# Minibinder design against a bacterial Amphi-Trp domain-containing protein

Target sequence: MTPERWETIKQSVKKQFKVEEEGAEDLLVETGEGSVKQGEAEFVIFESPLGRLKLQLQKKPKLEEKKFHYSHQQGKGARVEYKFSEDEIVLTFKAYKWDDAQDEWKEMDADKFSNF

Starting binder: SPEEERLVREFLPIFMEYIRENGGWLKQSEVIALFQRHGLSAQMAYIILRPLRRILREMRAAAAQ

Modelled complex:
């Protein structure tokens, strides 16, 4: 998936369907100690004959380094810090369908939208 | 929760002004920063943004009638 193809897909959606929402949202991953921002995604949410759909281009920095911090964090031993690349971004295309019964997005096969 | 509902009501006009100024485009990181400038923690800003986005979608659906 490329940024140019993503833009083509978005324009195709806007021409064919009623768009409910579009923008950029934070990608959060849950940890044992709370949520951590992993990246950002552009998205479009629209109504279709298949139901309410969400297409998303996820943009995550590549993990470059895992740091250990000793002595300066005395009392707890080592502390771990993650460093992400500012120069390398991993792009992932995702598709979801809204599940009314469970009130949540369910991932679906994004290949259905590969010809948009 | 009652506290979250109060904050949603308090921040709705701020959120709606942001949306109008941005032509309907929602950049979540900018909204989080805006809410933090108004005194919310990042965590609480994320929490109330979900119902605020729902309210926006409902208002747009009603306006499209």

All structures and effects on binding described here are computational predictions, and none was measured.

## 1. Gln28Lys

In the starting design, the first template, Gln28 of helix 2 lay against the target's Glu25 and Asp26 and hydrogen-bonded to the backbones of Ala24 and Asp26. Changing it to lysine was predicted to be harmful. The variant had no reliable placement on the target, so why a positive charge did not suit this acidic patch remained unclear.

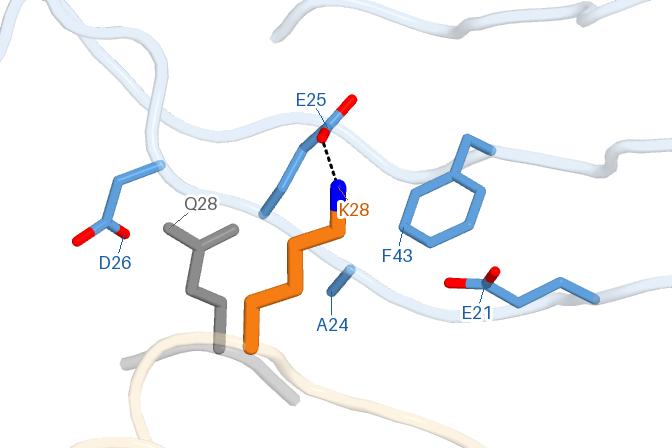
Gln28Lys near target Ala24, Glu25 and Asp26, with the old side chain gray, the new one orange and target residues blue. Dashes in these pictures mark polar contacts in a single prediction; the text goes by what most predictions agree on, which may be fewer bonds.

## 2. Gln28Asn, Arg60Met, Ala64Gln

These edits shortened Gln28 and replaced two residues near the binder's C-terminus: Arg60, which grazed the target's Glu20 and Glu21, and Ala64, which grazed its Lys18. The result was a large predicted loss, with no well-defined complex. Asparagine may have been too short to reach the Asp26 backbone, but the edits could not be separated.

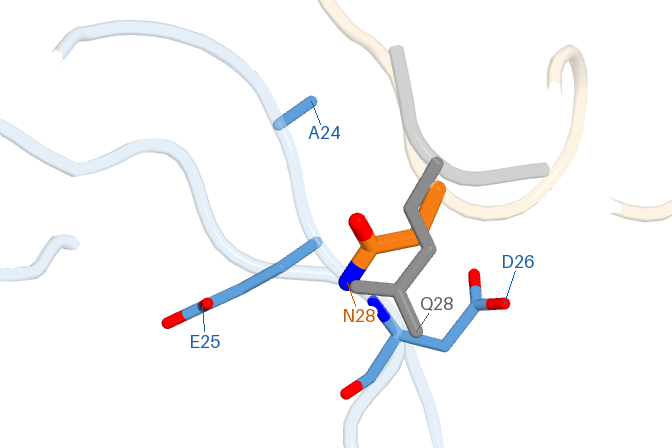
Gln28Asn, overlaid on the template's pose, with target Ala24, Glu25 and Asp26.

## 3. Arg53Lys

Arg53, in helix 3, formed salt bridges with the target's Glu21 and Glu25. Lysine brought a predicted loss and left the binding mode uncertain. Since the charge was unchanged, arginine's broad guanidinium group probably mattered, as it can span two carboxylates more readily than a single amine can.

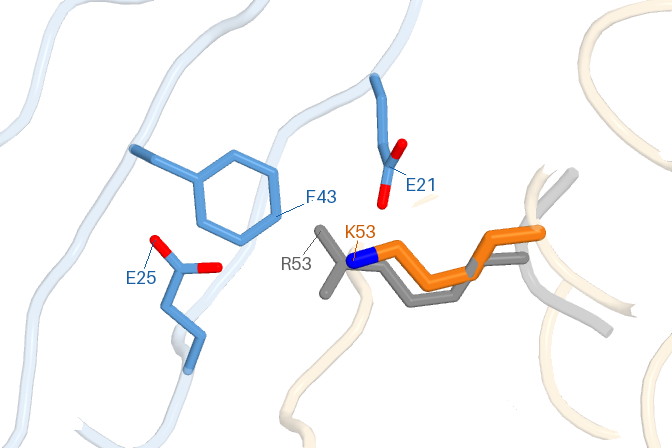
Arg53Lys with target Glu21, Glu25 and Phe43.

## 4. Trp25Tyr

The binder's loop residue Trp25 rested on Glu22 and Gly23 of a target strand. Tyrosine was predicted to be very helpful, and this variant became the template. It kept that packing and added a hydrogen bond to the Gly23 backbone, while the binder's Arg57 switched from target Glu21 to Glu20. The smaller ring may have sat more easily on the flat surface that a glycine leaves.

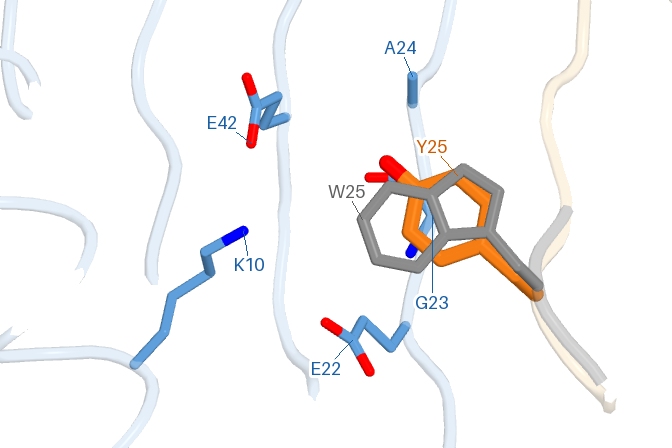
Trp25Tyr with target Glu22, Gly23 and Ala24.

## 5. Lys27Val, Gln28Asn, Arg53Tyr

In the binder, Lys27 paired with the target's Glu40, Gln28 held the Ala24–Asp26 stretch, and Arg53 bridged Glu21 and Glu25. Replacing all three was predicted to be very harmful, and no dependable pose emerged. Removing two positive charges that faced glutamates was a plausible cause, though no single edit could be blamed.

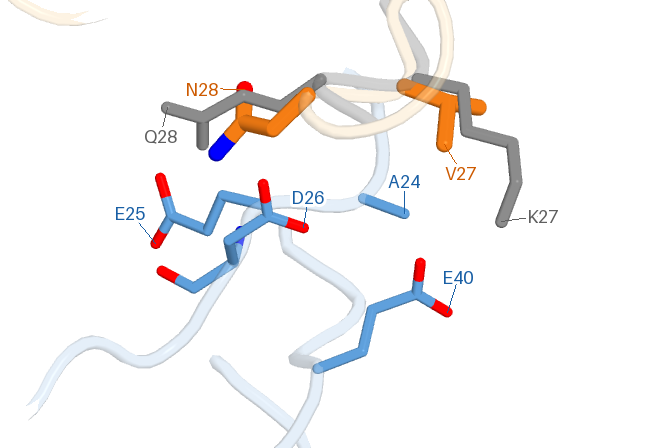
Gln28Asn and Lys27Val, overlaid on the template's pose, with target Ala24, Glu25, Asp26 and Glu40.

## 6. Arg57Trp

Arg57, in helix 3, formed a salt bridge with the target's Glu20 but also pressed against its like-charged Arg52. Tryptophan gave a large predicted gain and was carried into the template.

The indole packed against target Glu20, Glu21, Ile45, Arg52, Trp98 and Trp105 and hydrogen-bonded to Glu21. It probably helped by covering a partly hydrophobic patch and relieving charge repulsion. Elsewhere, the binder's Leu26 and Arg53 settled against Glu21, and Arg50 reached the backbone of target Asp103. Tyr25 lost its hydrogen bond to Gly23, suggesting that bond was dispensable.

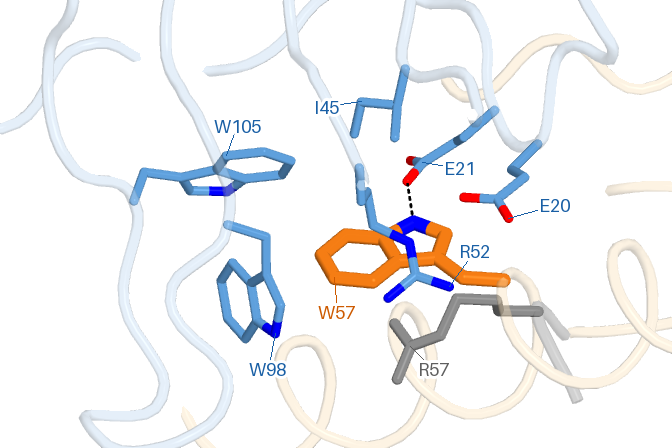
Arg57Trp among target Glu20, Glu21, Ile45, Arg52, Trp98 and Trp105.

## 7. Arg50Met

Arg50 of helix 3 engaged the target's Asp103 through a salt bridge and a backbone hydrogen bond. With methionine, the predicted loss was large. Met50 found no lasting partner, and the binder also lost the bonds from Lys27 to target Glu40 and from Tyr46 to target Asp26. An uncharged side chain evidently could not hold Asp103, which may have let the whole binder shift.

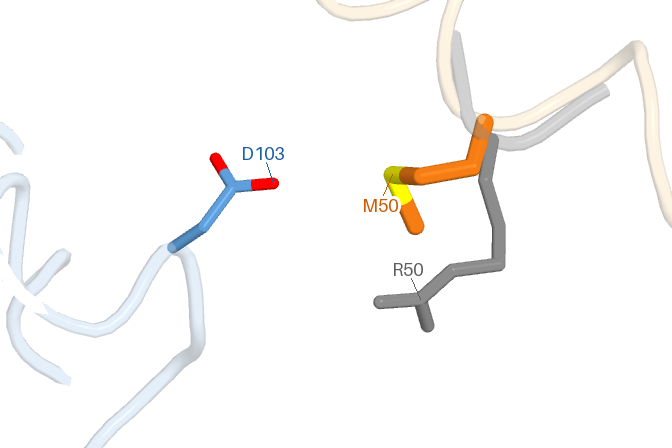
Arg50Met with target Asp103.

## 8. Leu26Phe, Trp57Arg, Arg60His

The binder's Leu26 touched target Glu21 and paired backbone to backbone with Glu22 and Ala24. Trp57 covered the patch around target Trp98, and Arg60 bonded to Lys18 and Glu20. Together, the edits were predicted to be very harmful.

Phe26 kept the backbone pairing but leaned on target Phe43, His60 kept only the bond to the Glu20 backbone, and Arg57 made no persistent contact. Given step 6, removing the tryptophan likely explained much of the loss, so the other edits could not be judged.

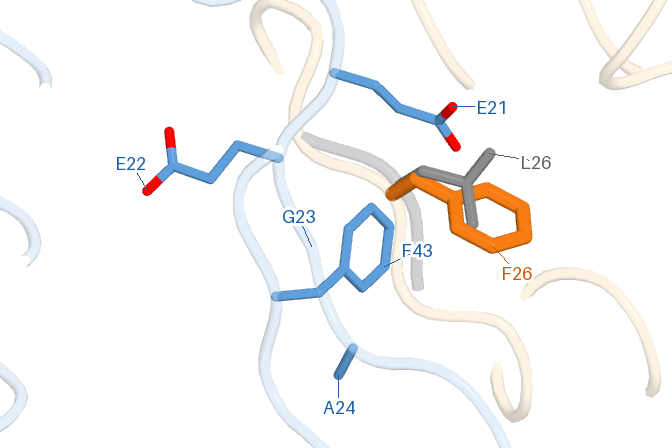
Leu26Phe with target Glu21, Glu22, Ala24 and Phe43.

## 9. Lys27Leu

Lys27, in the loop before helix 2, made a salt bridge with the target's Glu40. A large predicted loss followed its replacement by leucine. Leu27 merely brushed target Ala24, and the neighbouring Gln28 lost its hydrogen bond to the Asp26 backbone. The charge pair had probably steadied this end of the loop, something a hydrocarbon side chain could not do.

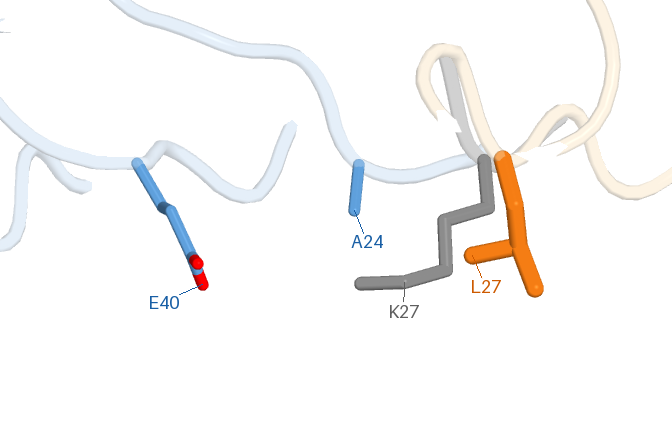
Lys27Leu with target Ala24 and Glu40.

## 10. Gln28Glu, Ala42Glu, Met59Glu

Gln28 lay along the target's Ala24–Asp26 stretch, whereas Ala42 and Met59 of helix 3 had no regular contact with the target. The three glutamates were predicted to be helpful, and all entered the template.

Glu28 kept glutamine's packing and backbone bonds despite sitting near the like charges of target Glu25 and Asp26. Glu42 and Glu59 stayed clear of the target. The contacts did not explain the gain, and no edit could be credited alone.

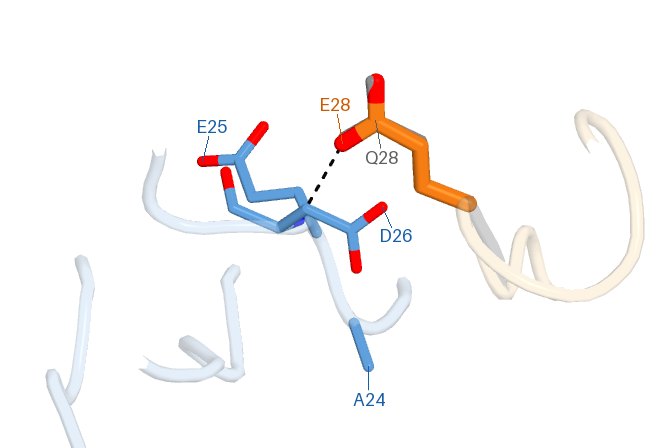
Gln28Glu with target Ala24, Glu25 and Asp26.

## 11. Glu28Lys

This step reversed the charge of the binder's Glu28, which packed against the target's acidic Glu25 and Asp26. The edit was predicted to be very harmful.

Lys28 did form a salt bridge with Glu25, but it let go of Asp26. So did the binder's Tyr46, and Lys27 lost target Glu40. Taken with step 1, this suggested that fitting against Asp26 mattered more here than complementary charge.

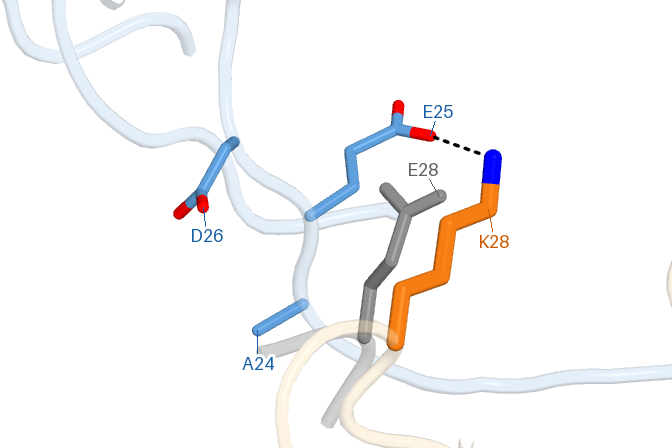
Glu28Lys with target Ala24, Glu25 and Asp26.

## 12. Arg54Phe

The binder's Arg54, in helix 3, lay against the target's Trp98 and formed a salt bridge with Asp103. Phenylalanine produced a large predicted loss. The ring still touched Trp98 but not Asp103, and on the far side of the interface the binder's hold on Glu40 and Asp26 loosened. Aromatic packing apparently could not make up for the charge pair.

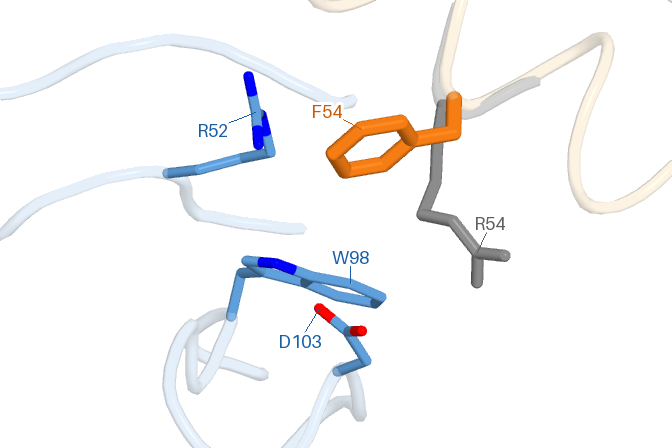
Arg54Phe with target Arg52, Trp98 and Asp103.

## 13. Arg54Leu

Leucine offered a smaller, aliphatic replacement for the same arginine beside target Trp98 and Asp103. It too was predicted to be very harmful. Leu54 touched only Trp98, while the binder's Tyr46 lost its packing on target Asp26 and Arg60 its bond to the Glu20 backbone. A loss with two differently shaped hydrophobic residues pointed to the missing salt bridge as the likely cause.

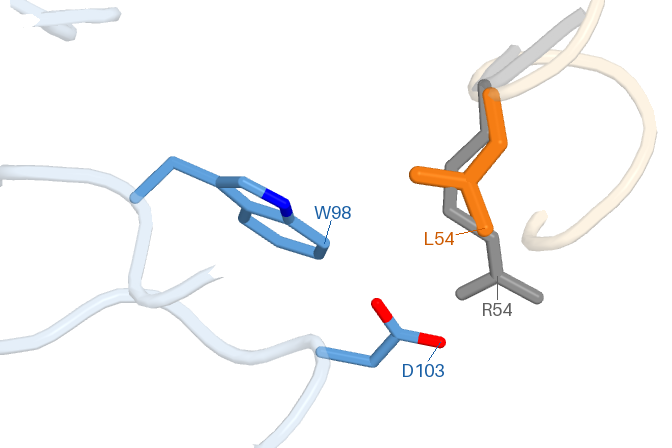
Arg54Leu with target Trp98 and Asp103.

## 14. Lys27Phe, Glu28Arg, Leu56Met

The binder's Lys27 paired with target Glu40, Glu28 lay on Glu25 and Asp26, and Leu56 of helix 3 touched Glu21. The combination led to a large predicted loss, and the binder's position became uncertain. The first two edits resembled those of steps 9 and 11, so either might have been enough. The effect of Met56 remained unknown.

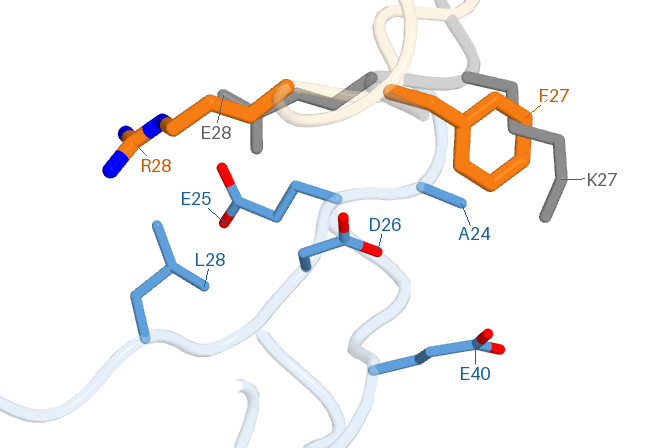
Glu28Arg and Lys27Phe with target Ala24, Glu25, Asp26 and Glu40.

## 15. Glu28Gln, Ser29Asp, Gln65Glu

This step restored glutamine at binder position 28, beside target Glu25 and Asp26. It also made acidic both Ser29, which skimmed target Asp26, Lys37 and Glu40, and the terminal Gln65, which rested on Lys18. The set was predicted to be very harmful.

Asp29 and Glu65 had no stable contacts, Gln28 and Tyr46 lost Asp26, and Lys27 lost Glu40. Glutamine had held Asp26 in earlier templates, so repulsion of Asp29 by the nearby target carboxylates was a reasonable, though unisolated, explanation.

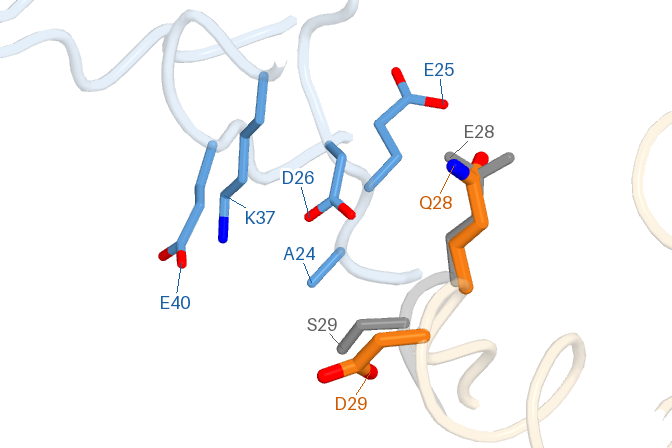
Glu28Gln and Ser29Asp with target Glu25, Asp26, Lys37 and Glu40.

## 16. Ala61Met

Ala61, late in helix 3, hydrogen-bonded through its backbone to the target's Lys18. Methionine was predicted to be harmful. Met61 packed on target Glu47, and the binder's Ala64 came to touch Lys18, but the backbone bonds from positions 61 and 63 to that lysine disappeared. The bulkier side chain may have displaced the helix end.

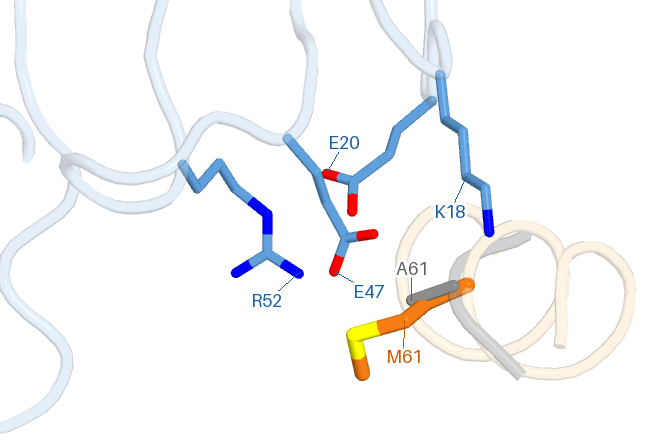
Ala61Met with target Lys18, Glu20, Glu47 and Arg52.

## The best design and what the target favors

The template from step 10 was the best overall, with a confidently modelled interface and a large predicted gain over the start. It carried Trp25Tyr, Gln28Glu, Ala42Glu, Arg57Trp and Met59Glu.

Final binder: SPEEERLVREFLPIFMEYIRENGGYLKESEVIALFQRHGLSEQMAYIILRPLRRILWEERAAAAQ

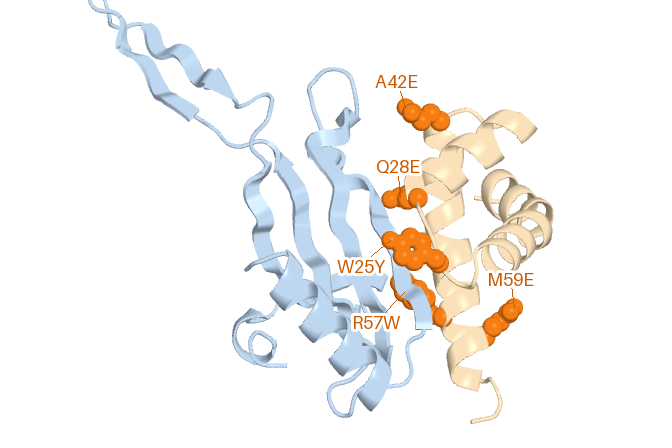
The final complex, with the target pale blue, the binder pale orange and side chains that differ from the start as orange spheres.

The predictions favored a binder whose residues 26 and 28 paired through their backbones with the target strand at Glu22 and Ala24. Beside them, tyrosine was preferred to tryptophan at position 25, over target Gly23. Position 28 accommodated glutamate or glutamine, which shared target Asp26 with the binder's Tyr46. On helix 3, tryptophan was strongly favored at position 57, against target Ile45, Arg52, Trp98 and Trp105.

Around these contacts, the predictions favored specific positive charges: Lys27 for target Glu40, Arg53 for Glu21 and Glu25, and Arg54 for Asp103. Arg50 was also preferred to methionine, although its contact with Asp103 did not persist in the final model. Alanine suited position 61, where the binder's backbone met target Lys18.

The predictions disfavored hydrophobic residues at binder positions 27, 50 and 54, lysine at 28 or 53, added bulk at 61 and, less certainly, an acid at 29. Although the target surface was acidic, a positive charge was favored only where it fitted without disturbing the neighbouring contacts.